# Designing an antibody Fv against a RelE/ParE family toxin

The target is a RelE/ParE family toxin from Acidobacteriota, the toxin half of a type II toxin-antitoxin system.

Target: MKQIRFDPNVPAEVRSIGQQTALQILTALHRYAETGVGSVKPLSGEFEGLLRLRVGNYRVLFDETEDTITVHRVLDRKDAYR

The binder is an antibody Fv, a VH and VL pair.

Starting design: VH: EVQLVESGGGLVQPGGSLRLSCAASGFDLSLYAIHWVRQAPGKGLEWVGAINLIINRTNYADSVKGRFTISADTSKNTAYLQMNSLRAEDTAVYYCARDIELLGSGYFAYWGQGTLVTVSS VL: DIQMTQSPSSLSASVGDRVTITCRASQVISDDLAWYQQKPGKAPKLLIYAGSKLLSGVPSRFSGSGSGTDFTLTISSLQPEDFATYYCQQGHGRILTFGQGTKVEIK

Antibody residues are numbered sequentially along each chain. The structures are computed, not measured, and so is every verdict on binding, which rests on how a structure prediction model rated the interface.

## The site

The antibody faces a target loop running from Leu43 to Leu50, nearby strands carrying Arg52, Arg59, Leu61, Arg73 and Leu75, and a stretch near the end of the chain that includes Asp79 and Ala80. The target offers a greasy patch around Phe47, ringed by charge, with Glu46 and Glu48 acidic and several arginines basic.

In the starting model, VH Ile54, Ile55 and Leu103 cover Phe47, while VH Arg57 hydrogen-bonds to the backbone of Glu46. On the other chain, VL Arg94 forms a salt bridge with Glu48, and the backbones of VL Gly91 and His92 pair with that of Gly45. Each variant below starts from the best design so far and replaces it only if the prediction improves.

## VH Leu31Tyr with VH Ile55Phe

Q: Do larger, aromatic side chains in CDR-H1 and CDR-H2 help?

A: This variant comes out far behind in the prediction, so the starting design stays. Leu31 had only loose contact with the target's Arg73, Leu75 and Asp79, whereas Ile55 sat against Phe47 and Leu50. The model finds no reliable placement for either new residue. The added bulk may not fit, but the pair can't be separated.

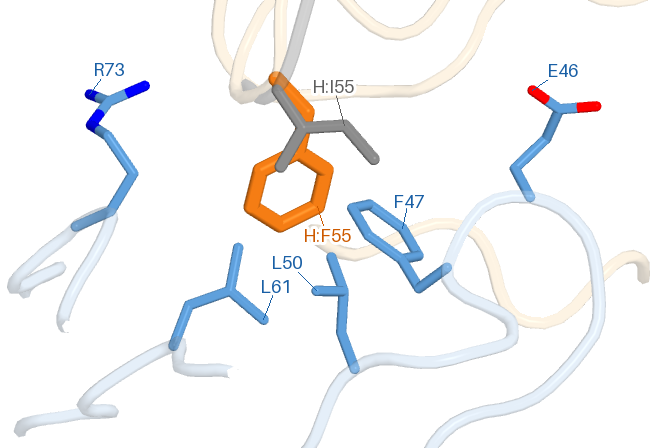
VH Ile55Phe laid onto the earlier design's pose, with the old side chain in gray, the new one in orange and target residues Glu46, Phe47, Leu50, Leu61 and Arg73 in blue. Throughout, dashed lines are the polar contacts of just the one model drawn; the text follows the consensus of the predictions, so the two can differ.

## VH Arg57Lys with VL Gly91Leu

Q: Can CDR-H2 trade one positive charge for another while CDR-L3 gains a greasy side chain?

A: A large predicted loss follows, and neither mutation is kept. Arg57 had reached the backbone of the target's Glu46, and Gly91 had made backbone hydrogen bonds to Ser44 and Gly45. Neither replacement is placed reliably. Leucine brings bulk where glycine had none, which may disturb that close backbone pairing, though the lysine could share the blame.

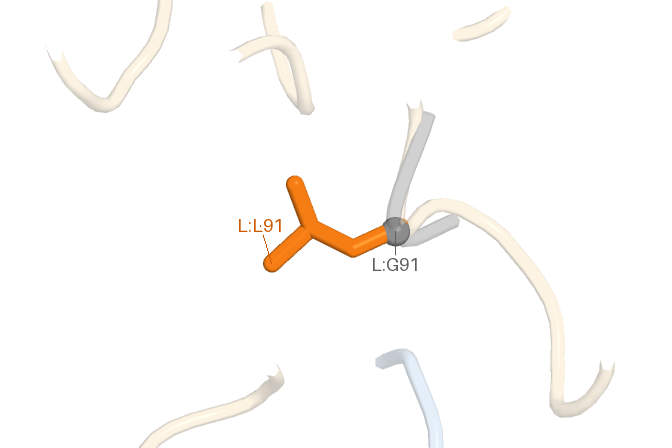
VL Gly91Leu in close-up, with no target residue near enough to be drawn.

## VH Ser105Tyr

Q: Would a large aromatic residue serve better than serine in CDR-H3?

A: The variant is predicted to bind much worse, and serine stays. Ser105 had hydrogen-bonded to the target's Ser44; the tyrosine has no dependable position. With only one mutation here, the loss belongs to this swap, and the likeliest reason is size.

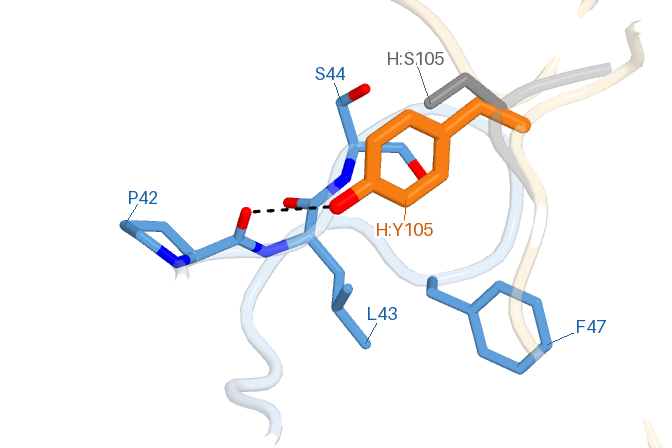
VH Ser105Tyr beside target residues Pro42, Leu43, Ser44 and Phe47.

## VH Ser105Asp

Q: What about a small, negatively charged residue at the same position?

A: Predicted affinity is lower, so serine remains. On paper the contacts look richer: Asp105 still hydrogen-bonds to the target's Ser44 and adds a salt bridge with Lys41. Elsewhere, Ile54 lets go of Leu75 while Leu103 picks it up. These contacts don't explain the loss, a reminder that a new salt bridge doesn't guarantee a better score.

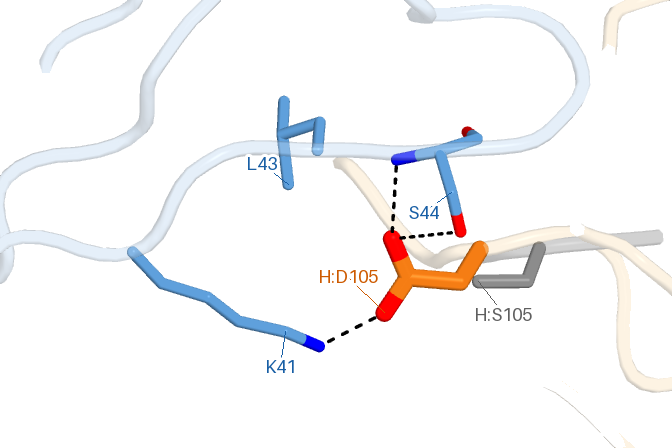
VH Ser105Asp beside target residues Lys41, Leu43 and Ser44.

## VH Ser105Pro with VL Gly93Ala

Q: Does a rigid proline in CDR-H3 work alongside a small addition in CDR-L3?

A: This variant comes out ahead in the prediction and becomes the best design so far. Pro105 gives up serine's hydrogen bond but rests against the target's Ser44, and VH Leu102 now reaches Ala80. Ala93, like the glycine before it, only grazes Gly45 and Glu48. Proline's stiffness may help hold the loop in shape, but the two mutations were never tested apart.

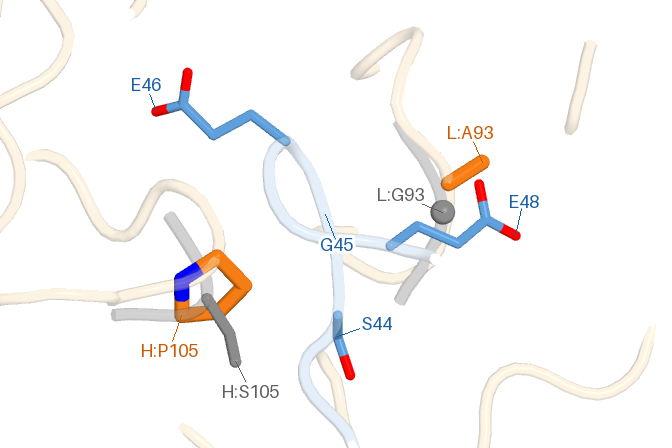
VH Ser105Pro and VL Gly93Ala beside target residues Ser44, Gly45, Glu46 and Glu48.

## VH Gly106Asn

Q: Next to the new proline, can a polar side chain find a partner?

A: It can, yet the mutation is computed to be unfavorable, and Gly106 stays. Glycine made no steady target contact; Asn106 hydrogen-bonds to the target's Glu46. Meanwhile VH His35 loses Glu46, Ile55 loses Leu50 and Leu102 loses Ala80. The gain may simply cost too much in the surrounding contacts.

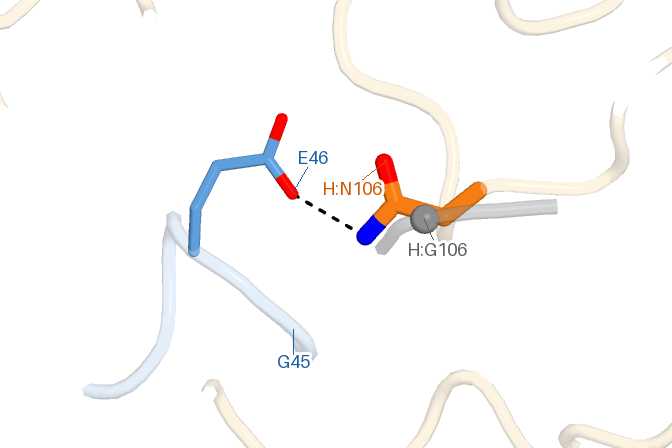
VH Gly106Asn beside target residues Gly45 and Glu46.

## VH Asp28Ser

Q: Does the negative charge at the edge of CDR-H1 matter?

A: Hardly, according to the prediction: the variant scores about level, and Asp28 is retained. The aspartate had no steady target contact, and Ser28 merely brushes Arg82. With so little contact either way, a small effect is unsurprising.

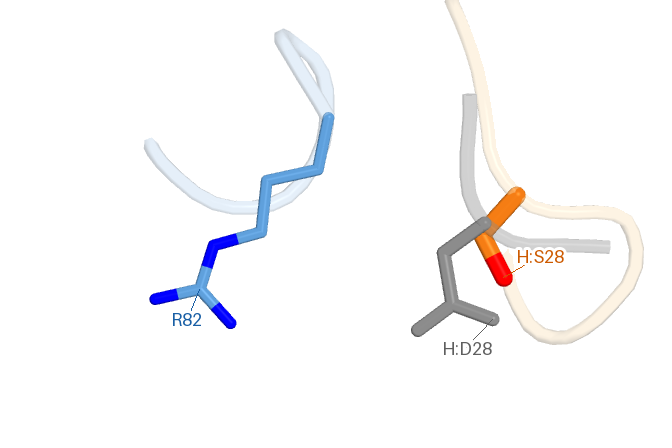
VH Asp28Ser beside target residue Arg82.

## VH Asn52Ala

Q: Can the asparagine in CDR-H2 be trimmed to a small, nonpolar residue?

A: The trimmed variant is predicted to bind worse, so Asn52 remains. Ala52 still touches the target's Phe47 and also meets Glu46, and VH Arg57 gains a hydrogen bond to the backbone of Glu48. Against that, His35 loses Glu46 and Leu103 loses Arg52. The contacts give no clear reason for the loss.

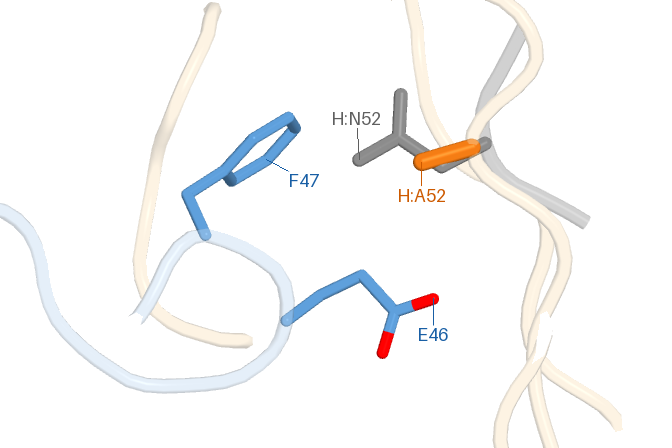
VH Asn52Ala beside target residues Glu46 and Phe47.

## VH Leu31Gly with VH Gly106Asn

Q: What happens when CDR-H1 loses its leucine side chain and Asn106 returns?

A: The result is a large predicted loss, and the best design so far is unchanged. Leu31 had rested against the target's Asp79; Gly31 makes no steady contact. Asn106 touches Glu46 without the hydrogen bond it formed earlier. Since Gly106Asn alone gave a smaller loss, removing the leucine side chain probably adds to the damage.

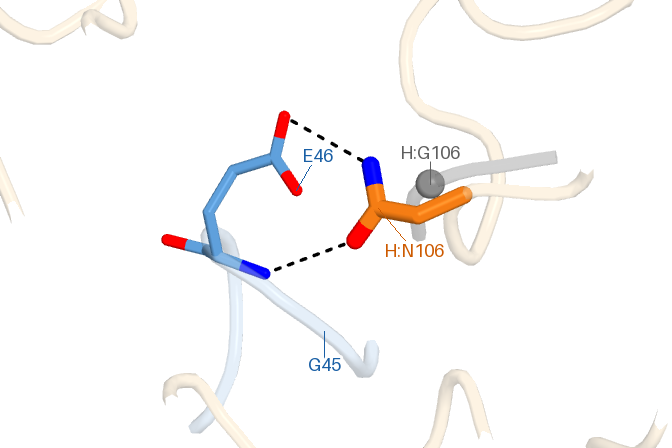
VH Gly106Asn, from the variant that also carries Leu31Gly, beside target residues Gly45 and Glu46.

## VH Ala50Lys with VH Leu103Val

Q: Will the interface accept a long, charged residue in CDR-H2 and a shorter greasy one in CDR-H3?

A: It is computed to be strongly unfavorable, and both original residues stay. Ala50 only grazed the target's Glu46, but Leu103 was central, touching Leu43, Phe47, Arg52, Arg59 and Leu61. Neither new residue settles into a trustworthy position. Valine may be too short to cover that patch, and lysine too long for its spot; the variant can't say which matters more.

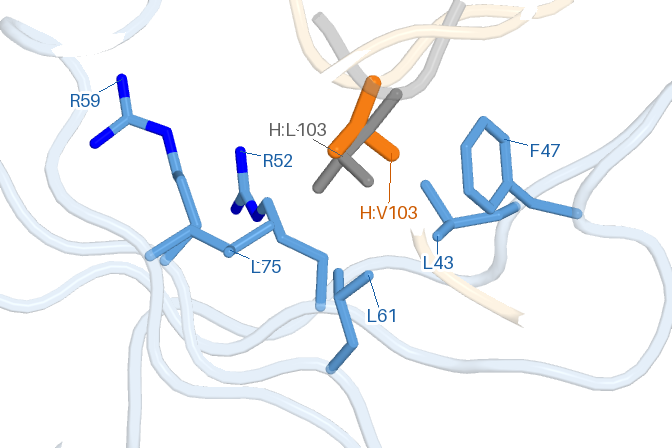
VH Leu103Val beside target residues Leu43, Phe47, Arg52, Arg59, Leu61 and Leu75.

## VH Asn52Arg

Q: If alanine is small for position 52, is a long, positive side chain any better?

A: No: predicted affinity is much lower, and asparagine holds its place. Asn52 sat against the target's Phe47, while Arg52 can't be placed with any certainty. Acidic Glu46 is nearby, so charge alone might have suggested a gain. Arginine's size is the more likely problem.

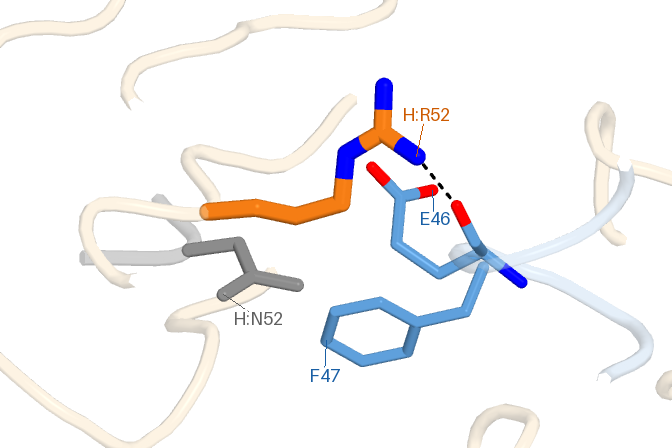
VH Asn52Arg beside target residues Glu46 and Phe47.

## VH Leu31Ile with VH Pro105Ile

Q: Can isoleucine stand in at both positions?

A: The double variant comes out behind in the prediction, leaving Leu31 and Pro105 in place. Ile31 loses its firm contact with the target's Asp79 and just skims Arg73, Leu75 and Asp76. Ile105 still rests against Ser44, as proline did. Its greasy contact is therefore not the whole story at 105, though the share of each mutation is unknown.

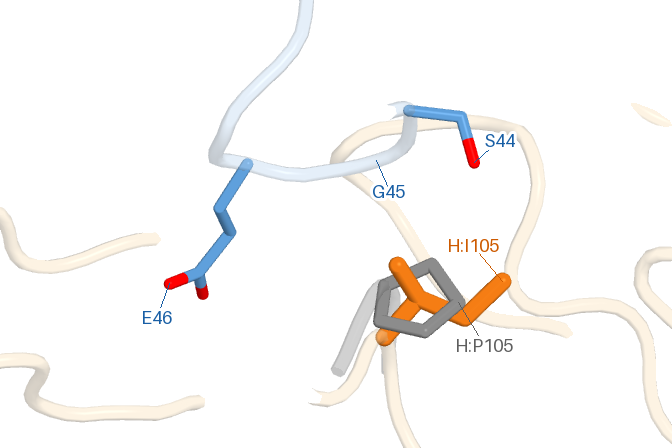
VH Pro105Ile beside target residues Ser44, Gly45 and Glu46.

## VH Gly104Ser

Q: Does a small polar side chain in the middle of CDR-H3 change anything?

A: Not noticeably; predicted affinity is about the same, and Gly104 is kept. Ser104 only skims the target's Glu46 and Phe47. Around it, Asn52 and Gly106 gain hydrogen bonds to Glu46, while Ile55 loses Phe47 and Leu103 loses Leu43. These gains and losses may roughly cancel.

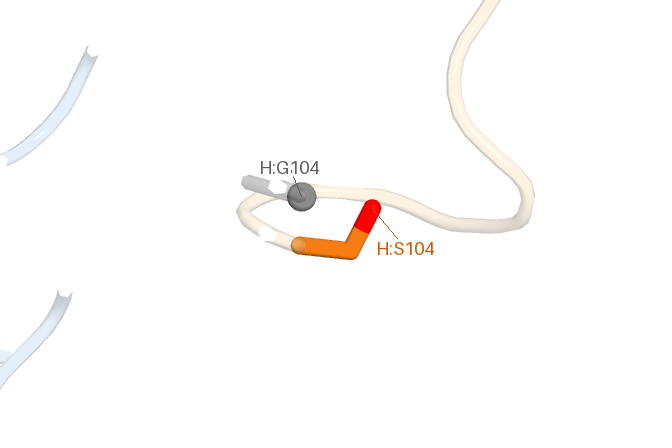
VH Gly104Ser in close-up, with no target residue near enough to be drawn.

## VH Tyr32Arg

Q: Should CDR-H1 swap an aromatic residue for a positively charged one?

A: A large predicted gain makes this the best design so far. Tyr32 had both rested against the target's Ala80 and hydrogen-bonded to its backbone; Arg32 keeps only the hydrogen bond. Nearby, Asp28 gains a backbone pairing with Arg82, and Asn52 and Arg57 gain hydrogen bonds to the backbones of Glu46 and Glu48. Arginine's positive charge may also suit the neighborhood of acidic Asp79, though the model shows no salt bridge there.

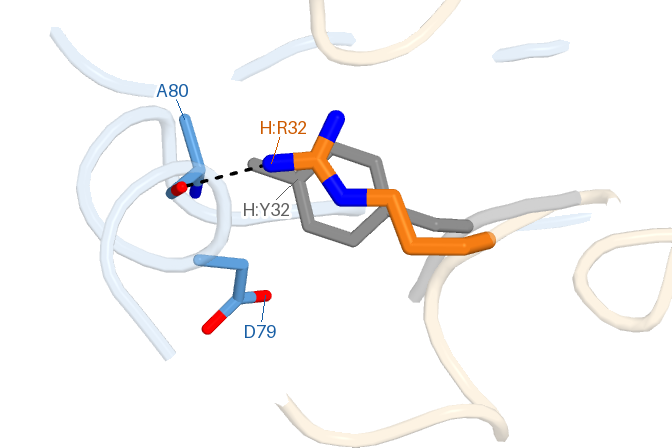
VH Tyr32Arg beside target residues Asp79 and Ala80.

## VH Leu31Arg with VH Ile54Val

Q: Would a second arginine in CDR-H1 add to the first, with a slimmer residue in CDR-H2?

A: This variant is predicted to bind worse, so it is not carried forward. Arg31 and Arg32 both form salt bridges with the target's Asp79, but Arg32 loses its hydrogen bond to Ala80 and Asp28 its pairing with Arg82. Val54 keeps Phe47 and the backbone hydrogen bond to Arg73 but loses Leu75, plausibly because valine is smaller. The two mutations' effects can't be divided.

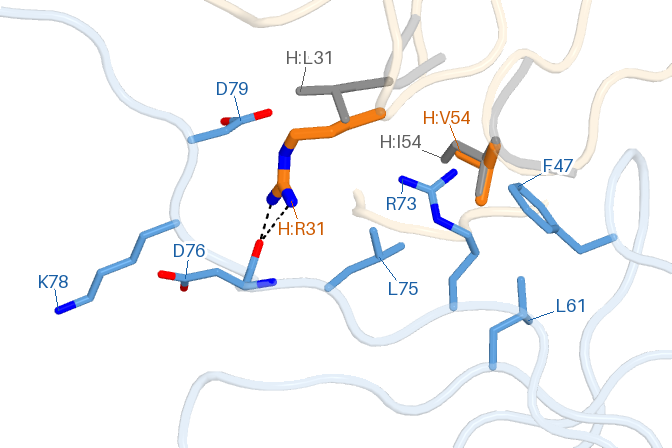
VH Ile54Val and VH Leu31Arg beside target residues Phe47, Leu61, Arg73, Leu75, Asp76, Lys78 and Asp79.

## The final design

The best design overall carries VH Tyr32Arg, VH Ser105Pro and VL Gly93Ala, and is predicted to bind far better than the starting design.

Final design: VH: EVQLVESGGGLVQPGGSLRLSCAASGFDLSLRAIHWVRQAPGKGLEWVGAINLIINRTNYADSVKGRFTISADTSKNTAYLQMNSLRAEDTAVYYCARDIELLGPGYFAYWGQGTLVTVSS VL: DIQMTQSPSSLSASVGDRVTITCRASQVISDDLAWYQQKPGKAPKLLIYAGSKLLSGVPSRFSGSGSGTDFTLTISSLQPEDFATYYCQQGHARILTFGQGTKVEIK

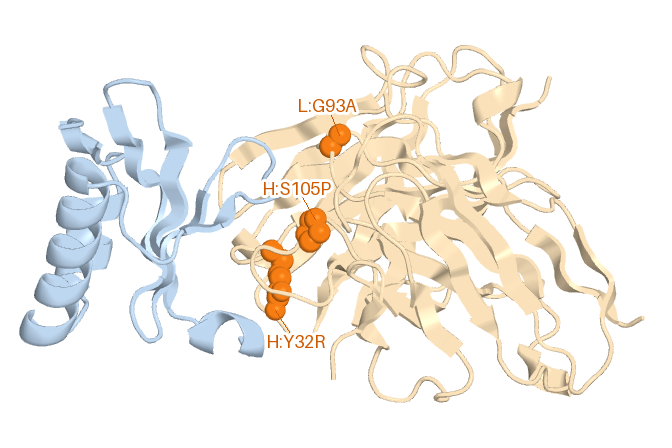
The whole final complex, with the target in pale blue, the binder in pale orange and the side chains that differ from the start as orange spheres.

## What this target wants from a binder

The predictions favor a greasy center. VH Ile54, Ile55 and Leu103 cover the target's Phe47 and its neighbors, and every variant that altered one of them lost ground, always with a second mutation present. Leucine also looks best at VH 31, with the same caveat: tyrosine, glycine, isoleucine and arginine all appeared in losing pairs.

At VH 32, arginine is clearly favored over tyrosine, and that swap was tested alone. More positive charge nearby is not automatically better, as the Leu31Arg pair suggests. VH 52 favors asparagine, with alanine worse and arginine much worse.

In CDR-H3, position 105 favors proline, although its gain came together with VL Gly93Ala. Tyrosine and aspartate each lost there on their own. Glycine is the safer choice at VH 106, while VH 28 and 104 tolerate serine with little predicted change.

On the light chain, the models keep Gly91 and His92 paired with the target's Gly45 through their backbones, and Arg94 in a salt bridge with Glu48. It seems wise to avoid bulk at Gly91, though leucine was tried only alongside VH Arg57Lys. Above all, a new hydrogen bond or salt bridge is worth little in these predictions if it disturbs the contacts around it.